# A helical minibinder on the strands of profilin

A serine stood out in this site on profilin from Cloeon dipterum. It sat on a strand, where both its hydroxyl and its backbone formed hydrogen bonds with a 76-residue minibinder. The structures and changes in binding described here were all predicted, not measured.

Target sequence: MTWLVSADESDVTMVQCQWLRFSSRRVVPISEFDPSKFVNVQEAVLARTWHEGNLLPGYALLGQNAGYFVDDNCMVRKTELTDLHIISGNANMWKLHQEGQELPGTAIQIGKTDKNEPLYVGCVSWDGVVLYGKVRAGGSCFVATKDAVLEAKTYFILVEAPRGLLKK

Starting binder: SERLQKRILHFMLSYIQKNASSASKKQIAAITDAYSALVAEFEEEMREAGSSDADYFSDEEIRRRVEAVLEEIFSQ

The two are predicted to dock like this:
């Protein structure tokens, strides 16, 4: 199923609630993605990939046929676009967050570790663009680049849209 | 729009990453509120002008408004 995480074992919340949390988002194979939505093809697009039992958040660079993710060993995992899924659809869904803070209750789980621990999404600005990385509860945001993993202790974390934007 | 939000995020993150090593709980809440307010203000201005162009505002205008708000928050 290409539903976000509605049937994911690591999220034991009711399936209906998971559906509502992710209903405004669409998991899209790259072959179905419309790149004309982006003015600058170098802009990163939120993505996720399966790797060794982990579902890793990260980003895709469509113009470079590449996805960038941080693996369970804090190493850069680079993929081709055929090995990832684009996460599309946003509204006012970012909140400033710091390592050590209690996770916002509205934080959106996009992935998981191989031990079924939830993974969330953060973003940072790097080299003139916004890049996306993975966040564990209480942790930093780890962002892959071409050759290194960045750690940001202050970042924006992806949260659910206000309740009034989604049907209850 | 998503592109407008990314541009605002970029300038906010750039400022924070360059000019602040940490923020208090009060500053974090204020910055989150500022992000939401800026998105709403820019979108309302586009709506009032009758434009749906995601690049209606120049980068310089967005940066200037973002930095003004953040300078005030971090001066606290």
């Amino acid at each position: 199923m290409t539903w976000l995480v509605s049937a994911d074992e690591s999220d034991v919340t009711m399936v209906q609630c998971q559906w509502l949390r992710f209903s405004s988002r669409r998991v899209v194979p790259i072959s179905e993605f419309d790149p004309s939505k982006f003015v600058n093809v170098q802009e990163a697009v939120l993505a996720r990939t399966w790797h060794e039992g982990n579902l890793l958040p990260g980003y895709a660079l469509l113009g470079q046929n590449a996805g960038y993710f941080v693996d369970d060993n804090c190493m850069v995992r680079k993929t081709e676009l055929t090995d990832l899924h684009i996460i599309s659809g946003n509204a006012n869904m970012w909140k400033l967050h710091q390592e050590g803070q209690e996770l916002p209750g509205t934080a959106i789980q996009i992935g998981k570790t191989d031990k079924n621990e939830p993974l969330y999404v953060g973003c940072v600005s790097w080299d003139g663009v916004v890049l996306y990385g993975k966040v564990r509860a209480g942790g930093s945001c780890f962002v892959a680049t071409k050759d290194a993993v960045l750690e940001a202790k202050t970042y924006f974390i992806l949260v659910e849209a206000p309740r009034g934007l989604l049907k209850k | 729009s998503e592109r407008l939000q990314k541009r605002i995020l970029h300038f906010m993150l750039s400022y924070i990453q360059k000019n602040a090593s940490s923020a208090s709980k009060k500053q974090i809440a204020a910055i989150t509120d500022a992000y939401s307010a800026l998105v709403a203000e820019f979108e309302e201005e586009m709506r009032e002008a009758g434009s749906s162009d995601a690049d209606y505002f120049s980068d310089e205008e967005i940066r200037r408004r973002v930095e003004a708000v953040l300078e005030e928050i971090f001066s606290q």

That serine, target S125, faced the binder's first helix, while the second helix lay across target W94, K95 and L96. Both helices touched target F156. Each mutant was compared with its parent, the best design at that point.

## The first helix around target S125

The Q17N mutant was predicted to underperform the parent in binding. Binder Q17 had rested against target S125 and hydrogen-bonded to its backbone, whereas N17 made no lasting contact. Asparagine carries the same amide on a side chain one methylene shorter, so the likely problem was reach. Glutamine stayed.

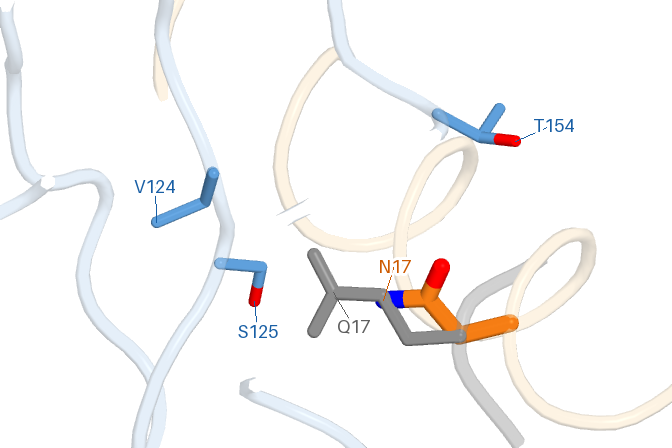
Q17N beside target V124, S125 and T154, with the old side chain in gray, the new one in orange and target residues in blue. Each close-up shows one of several predicted models, with close polar atoms joined by dashes; the description keeps to bonds found in a majority of the models.

If L13P was introduced, binding was expected to weaken sharply. Binder L13 had nestled against target C123, V124, S125 and F156, but with proline the binder could not be placed reliably, leaving no new contacts to interpret. Proline lacks both leucine's reach and the backbone NH that a helix needs, so it probably disturbed packing and helix together. The mutation was discarded.

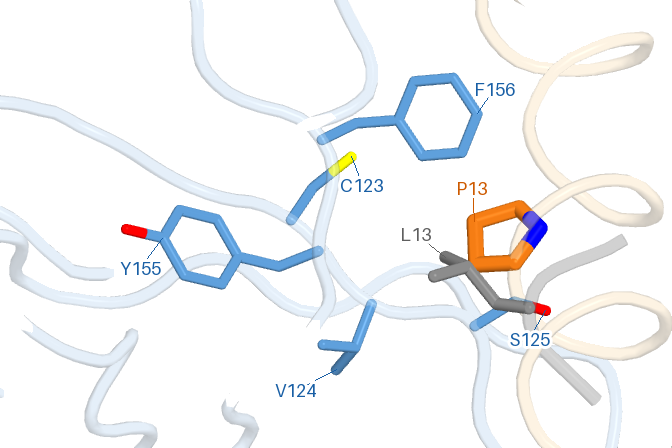
L13P with target C123, V124, S125, Y155 and F156.

## The strand at target K95 and the loop at target E43

With T32D in the second helix, the modelled complex was less stable. Like threonine, the aspartate lay against target K95 and hydrogen-bonded to the backbone of L96, but it formed no salt bridge with the lysine. Meanwhile binder Y35, a turn away, lost its packing against target W94 and F156. A carboxylate may have been awkward to accommodate beside this aromatic patch, and T32 was retained.

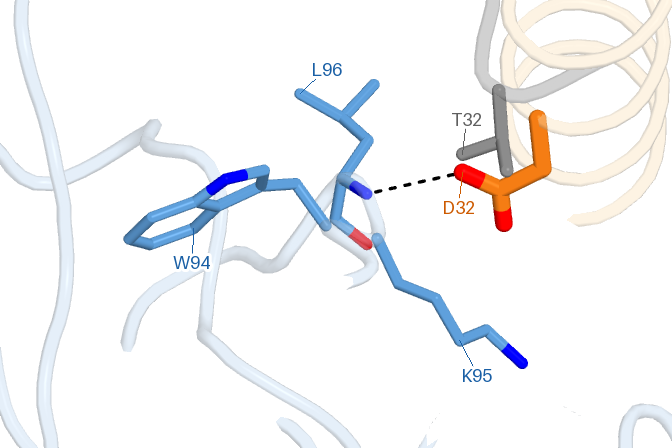
T32D with target W94, K95 and L96.

The predicted outcome for R3V, set against the parent, was a loss. Near the start of the first helix, binder R3 had formed a salt bridge with target E43. Valine, short and uncharged, only grazed E43 and V39, and binder Y35 also came away from target F156. Losing the charge pair was the simplest explanation, and the arginine remained.

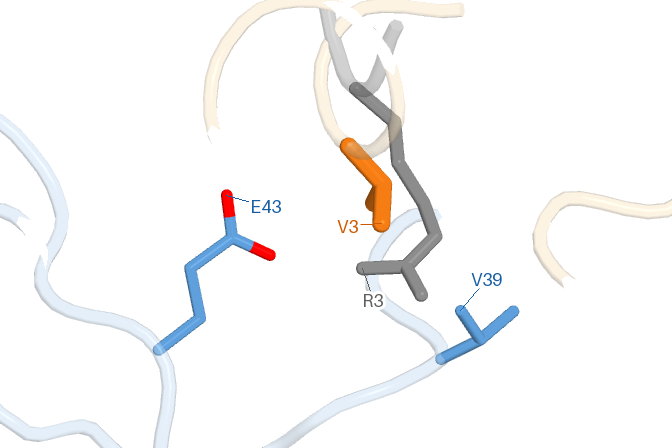
R3V with target V39 and E43.

The T32W mutant roughly matched the parent in computed binding. Tryptophan gave up the hydrogen bond to the target L96 backbone but spread over M93, W94, K95, V159 and P162. Elsewhere, binder L13 gained target V130 and binder I31 traded L96 for F156, while binder I28 and Y35 lost target Q98 and W94, respectively. The added surface apparently just paid for what it displaced, so threonine was kept.

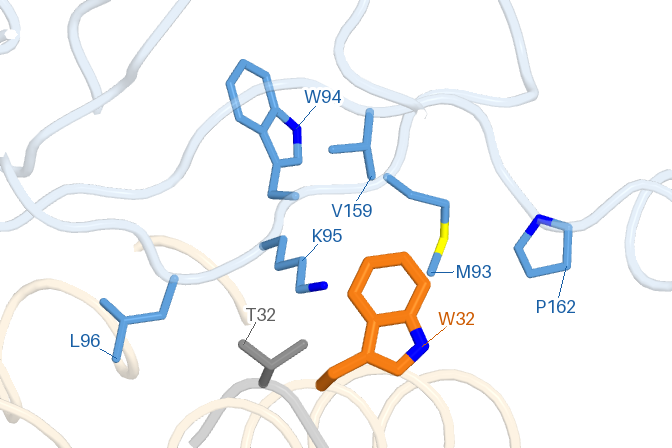
T32W with target M93, W94, K95, L96, V159 and P162.

When K6N was introduced into the first helix, predicted binding stayed about the same. Binder K6 had hydrogen-bonded to the backbone of target A44, and the shorter asparagine bonded to target Y132 instead. One polar interaction seemed to stand in for the other, and the parent kept its lysine.

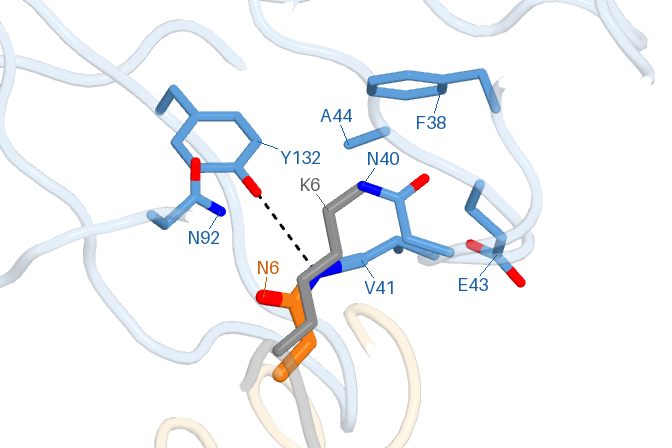
K6N among target residues including E43, A44 and Y132.

## Along the first helix

Once the binder acquired H10N, the complex was predicted to be more stable. Asparagine preserved histidine's hydrogen bond to target S125 and its contact with G128, and added a hydrogen bond to the G128 backbone. Next door, binder L9 gained packing against target V130. The compact amide probably fitted this turn of the target better than the imidazole ring had. This mutant became the parent.

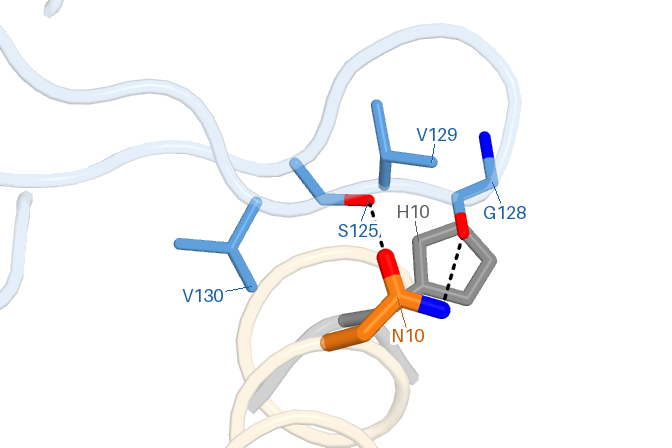
H10N with target S125, G128, V129 and V130.

Against that new parent, L13N came out as a loss in predicted binding. Asparagine still touched target V124, S125 and F156, and even hydrogen-bonded to S125, but no longer reached C123. Binder S14 lost its own bond to S125 and binder L9 left V130, although binder I16 picked up F156. As with proline, the result suggested that this position needed leucine's nonpolar bulk, and L13 stayed.

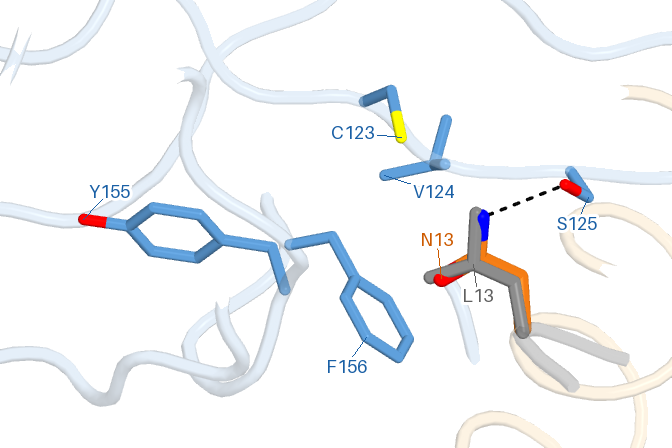
L13N with target C123, V124, S125, Y155 and F156.

The E2Q mutant's modelled binding paralleled the parent's. At the binder's amino terminus, E2 had only brushed target N90, and glutamine found no consistent partner. Removing a charge so peripheral to the interface presumably mattered little, and the mutation was not carried forward.

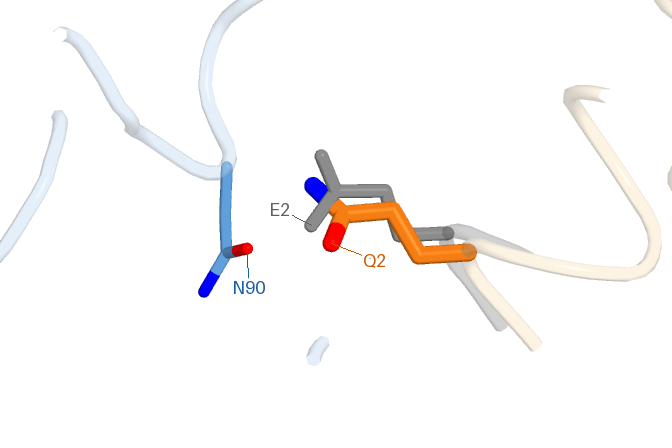
E2Q with target N90.

If N10D was introduced, binding was predicted to weaken. Aspartate held on to the hydrogen bond with target S125 and the contact with G128, but the bond to the G128 backbone disappeared and the binder shifted on the target. Aspartate has nearly asparagine's shape, yet it is charged and its side chain cannot donate a hydrogen bond. Either difference could have been responsible, and N10 was retained.

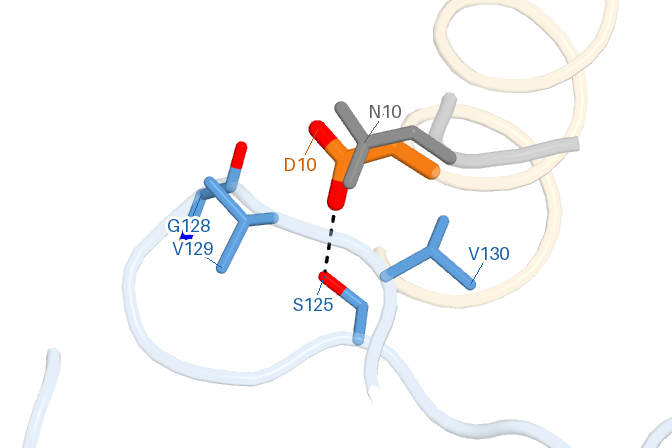
N10D with target S125, G128, V129 and V130.

## The second helix and the loop before it

With I31S, the computed complex became less stable. Binder I31 had leaned on target L96, and serine still touched it, while binder N10 gained a contact with target V130. The contacts alone therefore did not explain the loss. A small hydroxyl side chain plausibly covered the leucine less well than a branched hydrocarbon had, and isoleucine stayed.

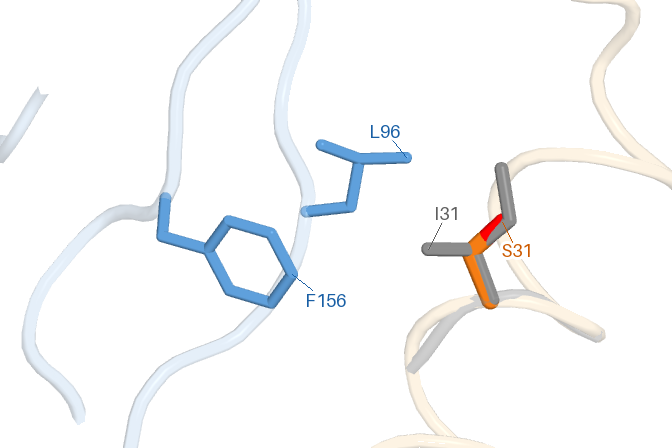
I31S with target L96 and F156.

For I28Q, the predicted outcome relative to the parent was a gain. Early in the second helix, binder I28 had packed against target L96 and Q98. Glutamine maintained that packing and also hydrogen-bonded to Q101 in the adjoining target loop. Its methylenes and amide tip seemed well matched to a spot where nonpolar surface gave way to polar. I28Q joined H10N in the parent.

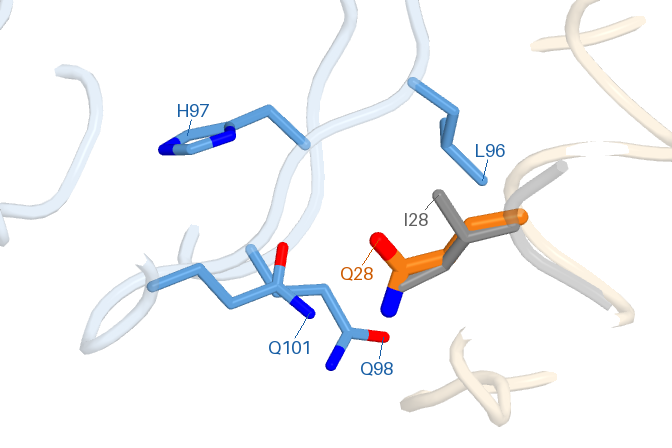
I28Q with target L96, H97, Q98 and Q101.

The A23P mutant outperformed that parent in predicted binding. In the loop between the helices, the backbone of binder A23 had hydrogen-bonded to target Q98. Proline lost this bond and settled against target T154 instead. The new packing may have helped, as may a stiffer loop, since the ring that disrupts a helix can usefully restrain a connecting segment. A23P was carried forward.

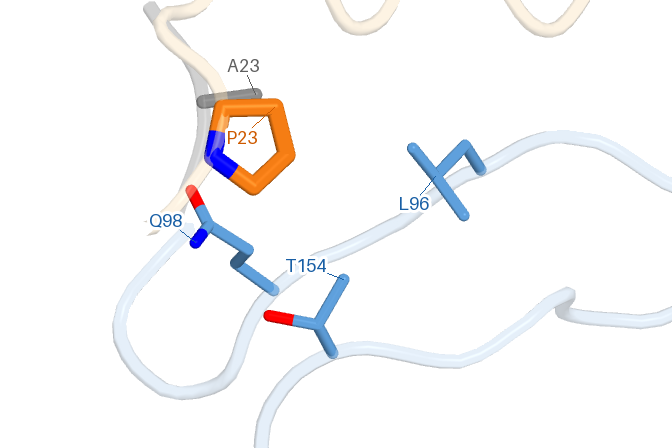
A23P with target L96, Q98 and T154.

When E44R was introduced farther along the second helix, expected binding was essentially unchanged. Neither glutamate nor arginine engaged the target in any sustained way, which probably explained why even a charge reversal had so little effect. The parent kept E44.

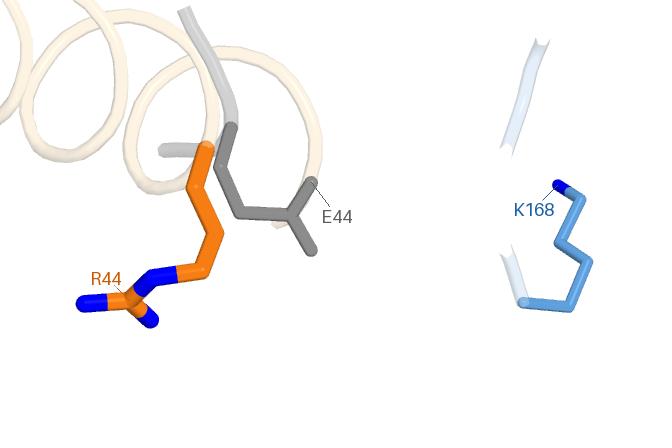
E44R with target K168.

Given K25R, the modelled complex was about as stable as before. At the start of the second helix, binder K25 had only skimmed target Q101, whereas arginine packed against it. The charge was conserved, and a closer touch at the rim apparently added little, so the mutation was left behind.

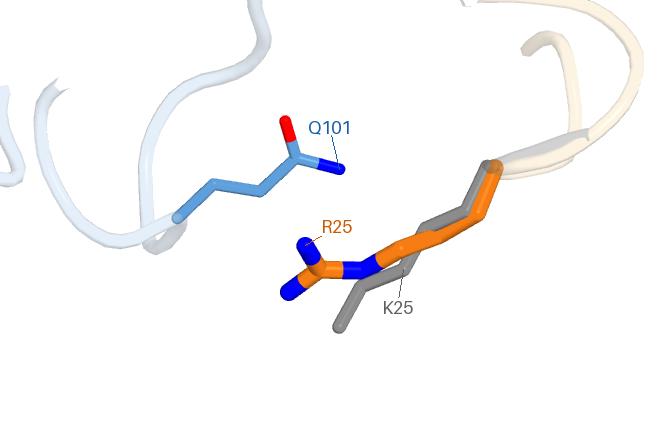
K25R with target Q101.

Compared with the parent, I31V was a wash in predicted binding. Valine kept the contact with target L96 and added F156, while binder Y35 lost F156 and binder Q17 lost target I30. Taken with the serine mutant, this suggested that binder position 31 could spare a carbon provided it stayed hydrophobic. Isoleucine was retained.

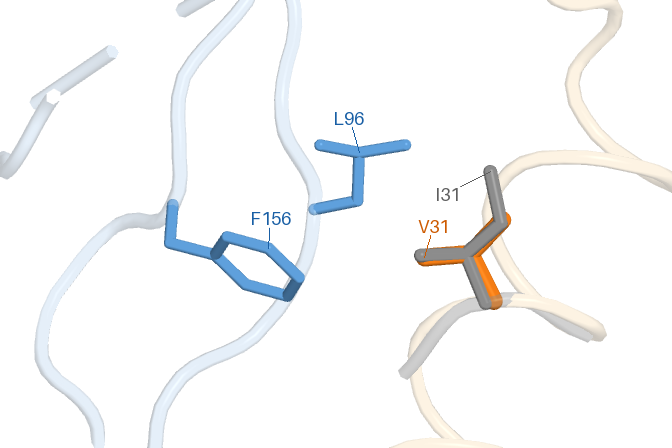
I31V with target L96 and F156.

## The whole interface

The best design carried H10N+A23P+I28Q. It was predicted to bind far better than the starting binder, and its interface was modelled with confidence.

Final binder: SERLQKRILNFMLSYIQKNASSPSKKQQAAITDAYSALVAEFEEEMREAGSSDADYFSDEEIRRRVEAVLEEIFSQ

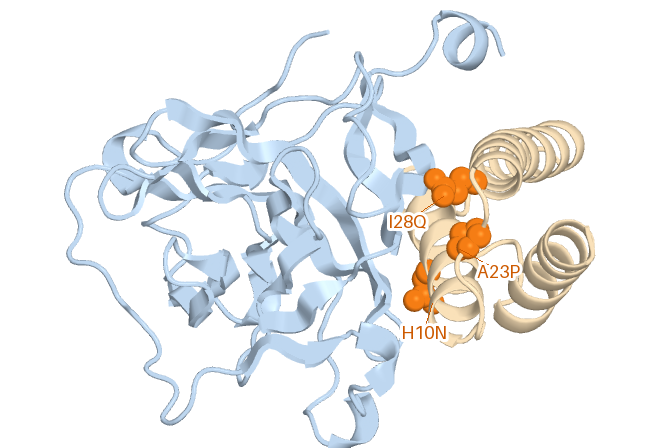
The final complex, with the target in pale blue, the binder in pale orange and the side chains changed by H10N+A23P+I28Q as orange spheres.

Around target S125, the predictions favored neutral polar side chains of suitable length: asparagine at binder position 10 and glutamine at 17, alongside the untested S14. In the final model, binder N10 bonded to S125 and to the backbone of target V129, rather than G128 as earlier, so its exact backbone partner was uncertain.

Beside that polar cluster, they favored hydrophobic packing, with leucine at binder position 13 against target C123, V124 and F156, and isoleucine or valine at 31 against L96. Binder L9, I16 and Y35 completed this surface but were never mutated. Toward the edges, the preferred choices were arginine at binder position 3, although binder K6 held the salt bridge to target E43 in the final model, proline at 23 against T154, and glutamine at 28, which ended up bonded to Q98 and Q101. Threonine and tryptophan served about equally at 32.

The changes to avoid, by these predictions, were proline within the first helix at 13, small polar residues at 13 or 31, aspartate at 10 or 32, a shortened amide at 17, and valine in place of the arginine at 3.